# Design review: a minibinder for a Spirurina protein-tyrosine-phosphatase

The target is a protein-tyrosine-phosphatase from Spirurina, possibly a single domain of it.

Target sequence: MFAPKLYDVSEVRPYLYLSGFGCITEKKLRDLGITHIIDATNLPNNPHYEGIEYLHIMVDDSLTANLIPHFGNAAQFIRNAQKKSGKALIYCAAGISRSSSLCIMSLVLNEGLSLREAYYDVLDKRPFISPNMTFWRQMIEYECKERGQNTVELLRGMARPIPDVYIKKVKSNVIVAMDKTKQMS

Starting binder: MFFFFSRFLKKIFEQLKKDARKLYRKAARNGDAELGREILREMLREIDNAMENIATLDEILARLERQ

The two are predicted to dock like this:
């Protein structure tokens, strides 16, 4: 079984990619056919390449950051790429928190998935994603407000809240890894 | 059991930190040391935040096993 790597560019859908920034080169963008990029880093001077449309969402990976006003814009930007038969890439610094949150919510908004379903779809393709607790609260609030659904709950009684899917993710990931080892033997 | 899960995840995130430092060293060799340092700092922050969630998960799992 191959360990996940920070420099992997994850194909969430044929039209939608998720990564960190540090592994992105112009050659890689061209080879994948990327036409639209959401730059979710708080780095104003990142290289942006000619012929690619950019949406820059300058937020920190912090407990005070706010992604709510960006969920709709990000989802629409990705839909616009699809309408043009293009491909979108969402990245932040490491591809763990900011970009994964935007990616998850794009599946909720564009494909009609529940927040829970969208999280597991993205997790399946990039197994170390870990939105911070502020972003989880914001995604949960957004799903409730927009869809009348509450499919992920924050567990309480600890030093900080944690989404219930993290418990199931840990058990499921270990089970899947053991199953893959069993299949390989 | 649950303790084993968090050790497994910790190993993954420690490897990701090594990968981030490797990317920085490559950027520094190519003359992009300042940009590389900024990217490294942001990557390490994101990874450290994710590792904090593992510590909280350890707490939850320990409580579940006591029940």
């Amino acid at each position: 079984m191959f360990a996940p790597k920070l420099y992997d560019v994850s194909e969430v859908r044929p039209y939608l990619y998720l990564s960190g920034f540090g592994c992105i080169t112009e050659k890689k963008l061209r080879d994948l056919g990327i036409t639209h990029i959401i730059d979710a880093t708080n780095l104003p001077n990142n290289p942006h390449y000619e012929g690619i449309e950019y949406l820059h969402i300058m937020v920190d990976d912090s407990l005070t950051a706010n992604l709510i006003p960006h969920f709709g814009n990000a989802a629409q930007f990705i839909r616009n790429a699809q309408k043009k038969s293009g491909k979108a890439l969402i990245y932040c610094a490491a591809g763990i928190s900011r970009s994964s949150s935007l990616c998850i919510m794009s599946l909720v908004l564009n494909e009609g998935l529940s927040l829970r379903e969208a999280y597991y779809d993205v997790l399946d393709k990039r197994p170390f994603i870990s939105p911070n607790m502020t972003f989880w609260r914001q995604m949960i609030e957004y799903e409730c407000k927009e869809r009348g659904q509450n499919t992920v709950e924050l567990l309480r009684g600890m030093a900080r809240p944690i989404p219930d899917v993290y418990i199931k993710k840990v058990k499921s990931n270990v089970i899947v890894a053991m199953d893959k080892t069993k299949q390989m033997s | 059991m649950f303790f084993f899960f968090s050790r497994f995840l910790k190993k993954i995130f420690e490897q990701l930190k090594k990968d981030a430092r490797k990317l920085y060293r490559k950027a520094a060799r190519n003359g992009d040391a300042e940009l590389g340092r900024e990217i490294l700092r942001e990557m390490l922050r994101e990874i450290d935040n994710a590792m904090e969630n593992i510590a909280t998960l350890d707490e939850i799992l320990a409580r579940l096993e006591r029940q």

The structures described here and the effect of every sequence change are computed predictions, not measurements.

## Step 1: leucine 16 to phenylalanine, alanine 50 to isoleucine

With these replacements, the design is predicted to bind far worse than the start, which remains the incumbent. Binder Leu16, in the first helix, rests against target Lys5, Leu6 and Phe128, while Ala50, in the second, grazes target Ile96 and Ser130. The variant cannot be placed reliably on the target. Both side chains grow, so crowding is plausible at either site.

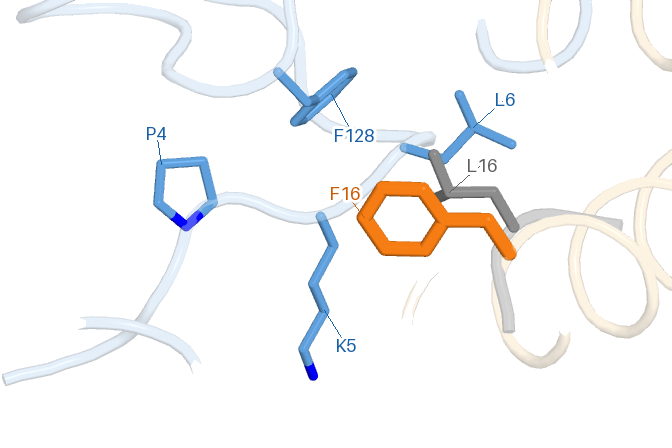
Leucine 16 to phenylalanine, with the old side chain gray, the new one orange, and target Pro4, Lys5, Leu6 and Phe128 blue. In every panel, a dashed line is a polar contact in that particular model; a bond that most other predictions lack is treated as absent in the text.

## Step 2: alanine 20 to isoleucine, arginine 45 to lysine

This pair is predicted to destabilize the complex and is dropped. Binder Lys45 forms a salt bridge with target Asp60, where arginine only brushes target Asp61. Ile20 loses alanine's faint contact with target Leu6. The binder also shifts, and its Leu16 and Asp19 lose contacts, which may outweigh the new charge pair.

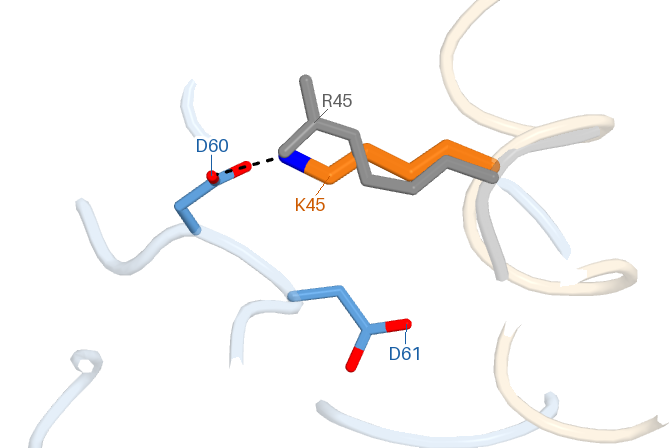
Arginine 45 to lysine, with target Asp60 and Asp61.

## Step 3: phenylalanine 13 to tyrosine, leucine 35 to histidine

The variant is predicted to bind better and becomes the incumbent. Binder Tyr13 keeps phenylalanine's contact with target Phe128 and adds a hydrogen bond to that residue's backbone. Where Leu35 skims target Asn46 and Pro47, His35 sits against Asn46 and hydrogen-bonds to it. Each new ring combines surface contact with a polar bond, so either or both could explain the gain.

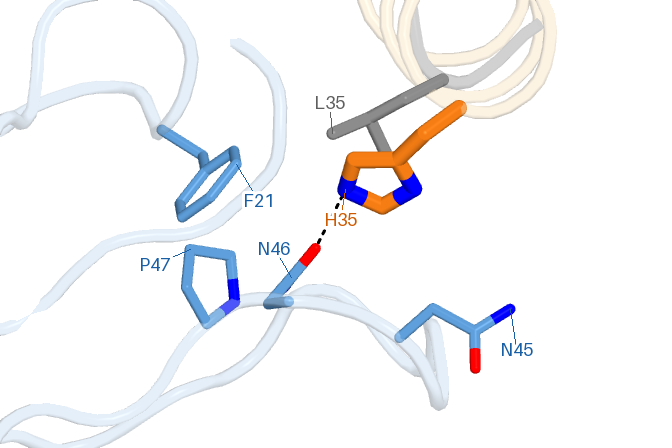
Leucine 35 to histidine, with target Phe21, Asn45, Asn46 and Pro47.

## Step 4: glutamate 46 to lysine, leucine 64 to phenylalanine

Predicted binding is far worse, and the incumbent stands. Binder Glu46 hydrogen-bonds to the backbone of target Ala94, Ile96 and Ser97 and forms a salt bridge with target Arg98. Backbone amides beside an arginine make a natural site for an anion and a poor one for lysine. That mismatch seems a likelier cause than replacing binder Leu64, which hardly reaches target Met178, but the variant has no dependable bound structure to inspect.

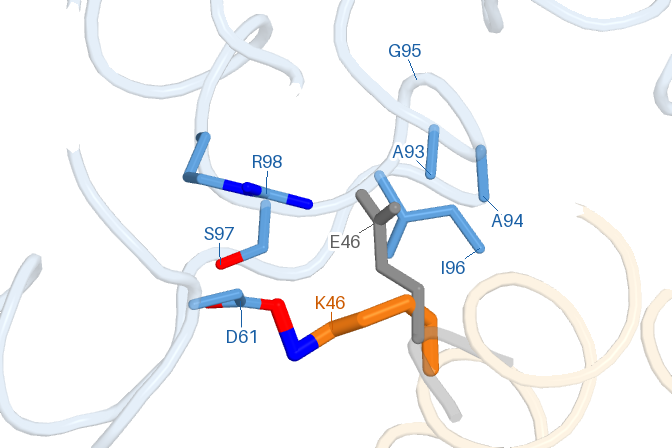
Glutamate 46 to lysine, with target Asp61 and the loop from Ala93 to Arg98.

## Step 5: phenylalanine 8 to tyrosine, threonine 56 to tryptophan

These replacements leave predicted binding about the same, and neither is kept. Binder position 8 stays at the fringe of the target's N-terminus with either ring. Thr56 lies against target Arg160 and Ile162, whereas Trp56 covers target Met158, Ala159 and Arg160, apparently an even trade.

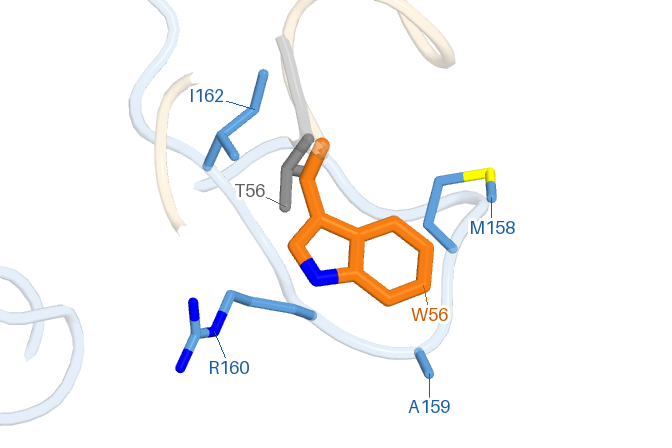
Threonine 56 to tryptophan, with target Met158, Ala159, Arg160 and Ile162.

## Step 6: leucine 9 to phenylalanine, leucine 23 to isoleucine

The design is predicted to bind about as well as the incumbent, which stays. Binder Phe9 retains leucine's glancing contact with target Pro127 and just reaches target Lys169. Ile23 meets target Gly22 as leucine does. These hydrophobic exchanges seem to add little, and contacts lost by binder Phe5 and Ile12 carry no evident net cost.

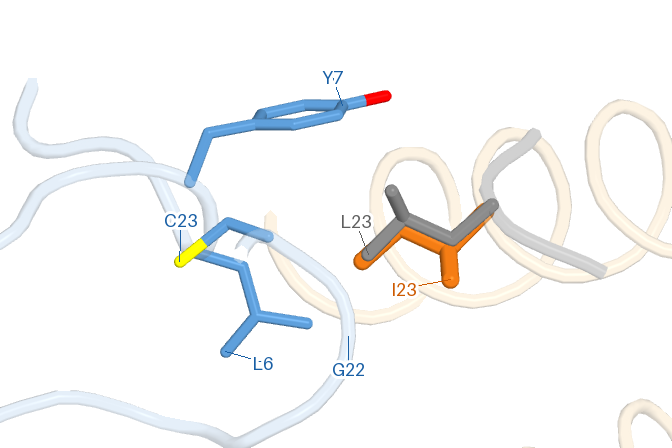
Leucine 23 to isoleucine, with target Leu6, Tyr7, Gly22 and Cys23.

## Step 7: phenylalanine 2 to arginine, leucine 57 to methionine

Together these are predicted to stabilize the complex, and both are carried forward. In the incumbent, binder Leu57 only skirts target Ile162, Tyr166, Ile167 and Val170. Met57 settles against Tyr166 and Val170, perhaps because its flexible, unbranched chain reaches further into this hydrophobic patch. Binder Thr56 also gains a hydrogen bond to target Arg160. Neither residue at binder position 2 makes a lasting contact, though an indirect contribution cannot be excluded.

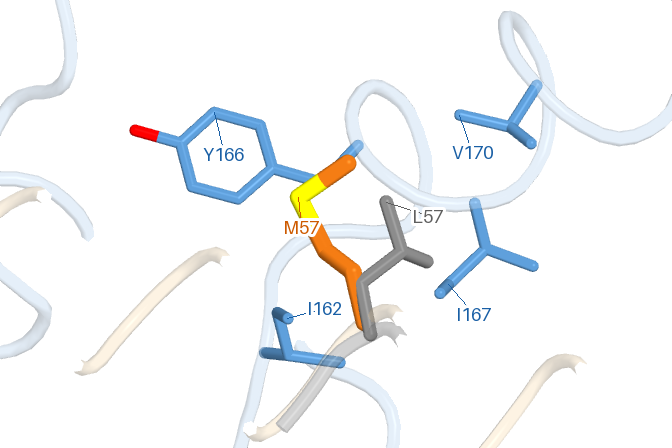
Leucine 57 to methionine, with target Ile162, Tyr166, Ile167 and Val170.

## Step 8: alanine 20 to phenylalanine, methionine 57 to aspartate

The variant is predicted to bind worse and is set aside. Binder Phe20 reaches target Tyr7. Asp57 pairs with target Arg160 and contacts Ile162 and Tyr166, but gives up methionine's contact with Val170. The binder shifts, losing contacts with target Pro4, Lys5 and Phe21. A charge may be costly in this hydrophobic patch. Bulk at binder position 20 is also suspect, since it accompanies a shift in step 2 as well.

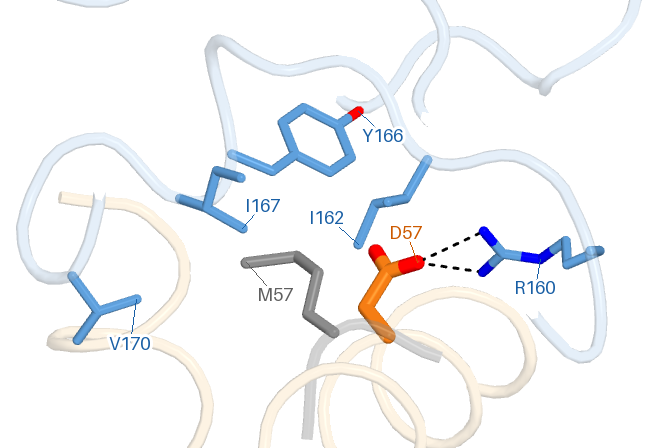
Methionine 57 to aspartate, with target Arg160, Ile162, Tyr166, Ile167 and Val170.

## Step 9: tyrosine 13 to tryptophan, leucine 61 to isoleucine

A large destabilization is predicted, so the incumbent holds. Binder Trp13 still lies against target Ile96 and Phe128 but lacks tyrosine's hydrogen bond to the Phe128 backbone. Ile61, branched closer to the main chain, loses leucine's contact with target Val170. Either loss could matter, and contacts gained elsewhere do not appear to compensate.

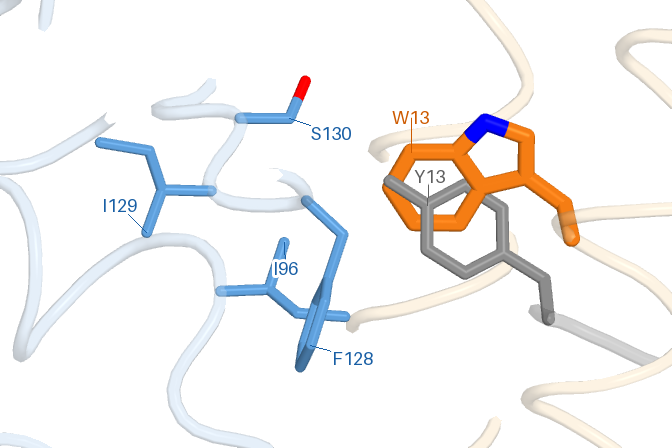
Tyrosine 13 to tryptophan, with target Ile96, Phe128, Ile129 and Ser130.

## Step 10: glutamine 15 to lysine, leucine 64 to methionine

Predicted binding is essentially unchanged, and the pair is not adopted. Neither original residue engages the incumbent's interface consistently. Binder Lys15 brushes target Ala3 and Tyr7, and Met64 rests on target Lys171 and Val174. Extra contact at these edges seems to be worth little.

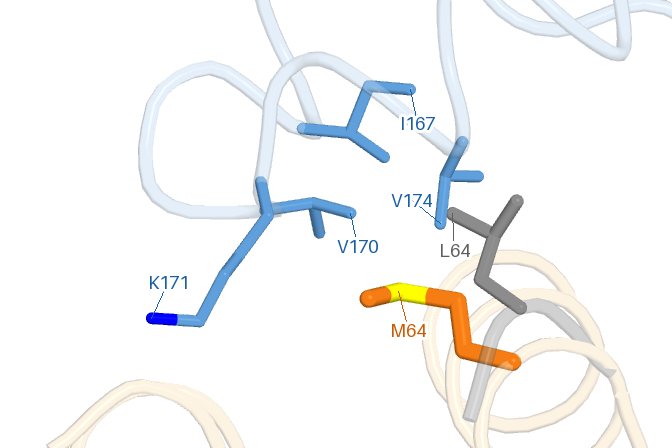
Leucine 64 to methionine, with target Ile167, Val170, Lys171 and Val174.

## Step 11: glutamate 46 to tyrosine, alanine 50 to isoleucine

This design is predicted to bind far worse and is discarded. No credible bound arrangement emerges. A bulky, neutral tyrosine is unlikely to reproduce glutamate's bonds to the target backbone and Arg98. One helical turn away, binder Ile50 may crowd target Ile96 and Ser130, which alanine lightly touches. Ile50 also appears in step 1, so tyrosine cannot take sole blame.

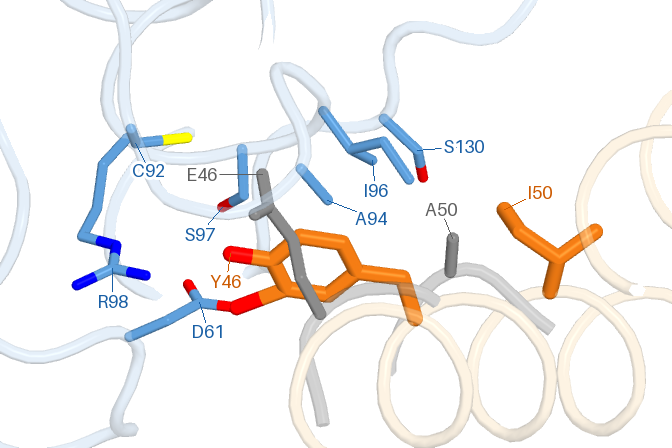
Glutamate 46 to tyrosine and alanine 50 to isoleucine, with target Asp61, Cys92, Ala94, Ile96, Ser97, Arg98 and Ser130.

## Step 12: leucine 16 to histidine, isoleucine 60 to alanine

Better binding is predicted, making this the new incumbent. Binder His16 preserves leucine's contacts with target Lys5, Leu6 and Phe128 and adds hydrogen bonds to the backbone of target Pro4 and Leu6. Ala60 keeps target Met158 but releases Ile162 and Ile167. Nearby, binder Leu61 picks up target Ile167, and binder Glu59 bonds to the backbone of target Ala159. Histidine's bonds are an appealing explanation, but the smaller alanine may also help the second helix settle.

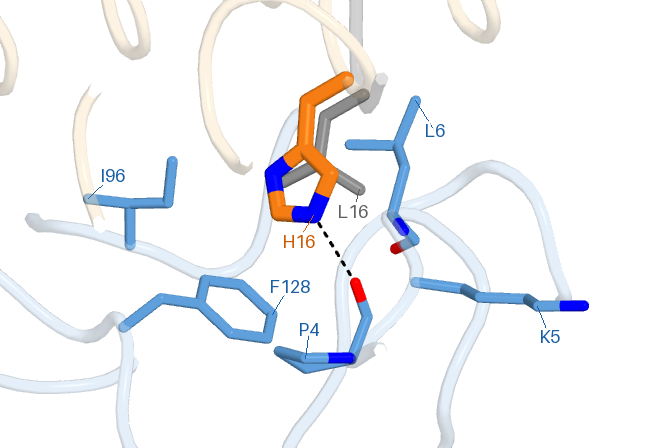
Leucine 16 to histidine, with target Pro4, Lys5, Leu6, Ile96 and Phe128.

## Step 13: aspartate 19 to glutamate, alanine 55 to aspartate

The complex is predicted to be about as stable as before, and the incumbent is retained. Binder Asp19 contacts target Leu6, while the longer Glu19 spans target Lys5 to Tyr7 and bonds to the Leu6 backbone. Binder position 55 has no persistent contact either way. The contacts do not explain why the added bond brings no gain.

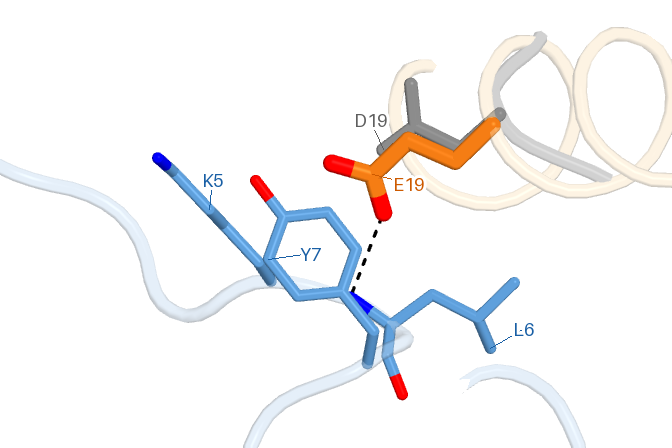
Aspartate 19 to glutamate, with target Lys5, Leu6 and Tyr7.

## Step 14: glutamate 38 to histidine, glutamate 46 to alanine

These replacements are predicted to destabilize the complex severely, and neither is kept. Binder His38 lies against target Leu43 just as glutamate does. Ala46 still touches target Ile96 but loses the backbone hydrogen bonds and the salt bridge to target Arg98. Binder Glu42 also lets go of target Asn42. Alanine is too small to crowd the site, which points to the missing carboxylate at 46, although His38 may contribute.

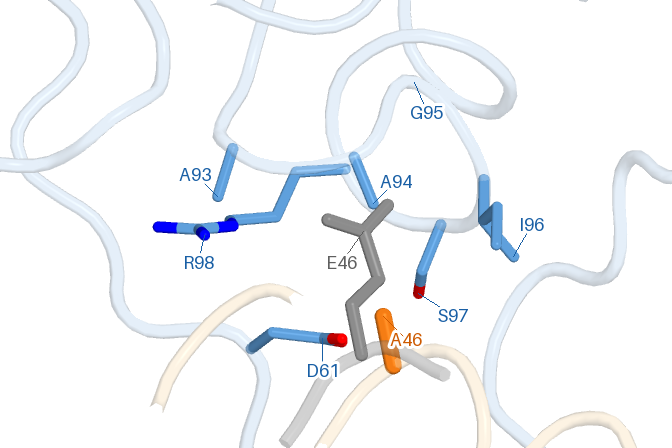
Glutamate 46 to alanine, with target Asp61 and the loop from Ala93 to Arg98.

## Step 15: leucine 23 to asparagine, leucine 64 to tryptophan

The variant is predicted to bind worse, leaving the incumbent in place. Both leucines make only marginal contact, whereas binder Asn23 meets target Tyr7 and Trp64 leans on target Ile167 and Lys171. Elsewhere, binder Tyr13, His16 and Glu42 lose close contact with target Ile96, Lys5 and Asn42, respectively. Gains at the edges may come at the expense of the central fit.

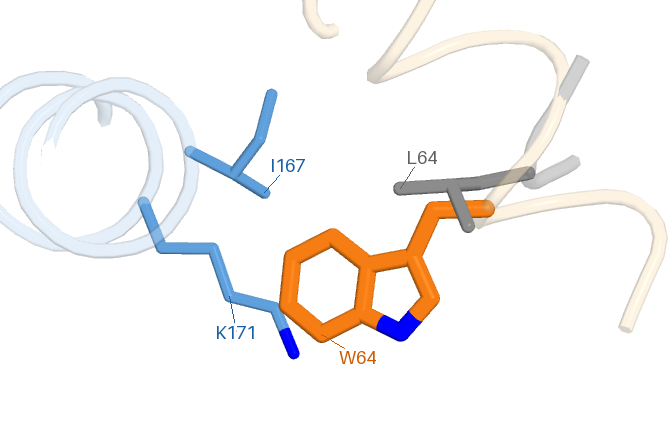
Leucine 64 to tryptophan, with target Ile167 and Lys171.

## Step 16: glutamate 46 to arginine, glutamate 52 to aspartate

Far worse binding is predicted, and the pair is rejected. The variant's position on the target is too uncertain to assign contacts. Binder Arg46 would bring a large cation to the loop that holds glutamate, probably repelling target Arg98. Binder Glu52 bonds to target Arg160 through its own backbone, which aspartate could in principle also do, so position 46 is the stronger suspect.

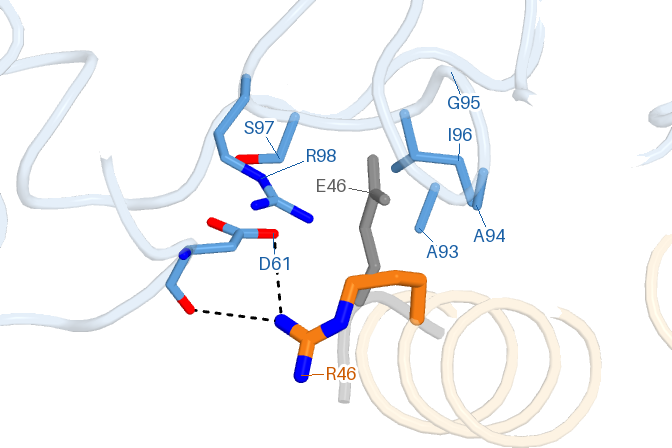
Glutamate 46 to arginine, with target Asp61 and the loop from Ala93 to Arg98.

## The resulting design

The best design is the incumbent from step 12, predicted to bind far better than the start, with a confidently modelled interface. It carries phenylalanine 2 to arginine, phenylalanine 13 to tyrosine, leucine 16 to histidine, leucine 35 to histidine, leucine 57 to methionine and isoleucine 60 to alanine.

Final binder: MRFFFSRFLKKIYEQHKKDARKLYRKAARNGDAEHGREILREMLREIDNAMENIATMDEALARLERQ

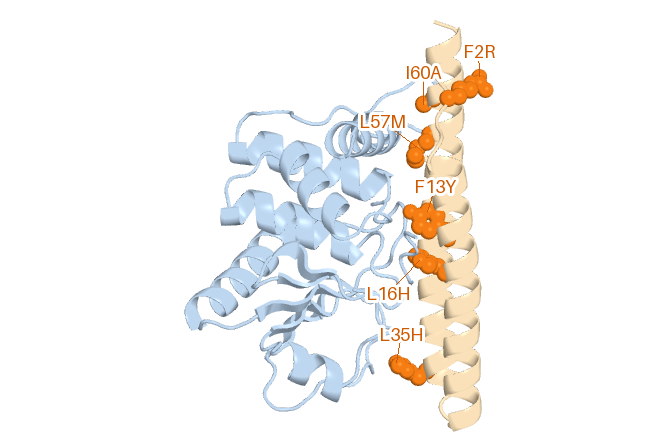
The final complex, with the target pale blue, the binder pale orange and side chains that differ from the start as orange spheres.

## What this target wants from a binder

Because replacements come in pairs, preferences at single positions are inferences. The predictions most consistently favor glutamate at binder position 46, bound to the target loop from Ala94 to Arg98. Around it, binder Glu42 also pairs with target Arg98, Asn49 bonds to target Asp61, and Asn53 to target Ser130 and Arg160, though alternatives to these three are untested.

The predictions also favor rings that combine close contact with hydrogen bonding: binder Tyr13 at target Phe128, His16 at target Pro4 and Leu6, and His35 at target Asn46. The target's hydrophobic surface from Met158 to Val170 appears to suit methionine at binder position 57 and leucine at 61, with alanine sufficient at 60.

They disfavor designs with a neutral or positive residue at binder position 46, larger residues in place of Ala20 or Ala50, tryptophan at 13 together with isoleucine at 61, or aspartate at 57. Added contact at binder positions 15, 19, 23 and 64 brings no predicted gain, and designs that win a salt bridge while shifting on the target are predicted to bind worse.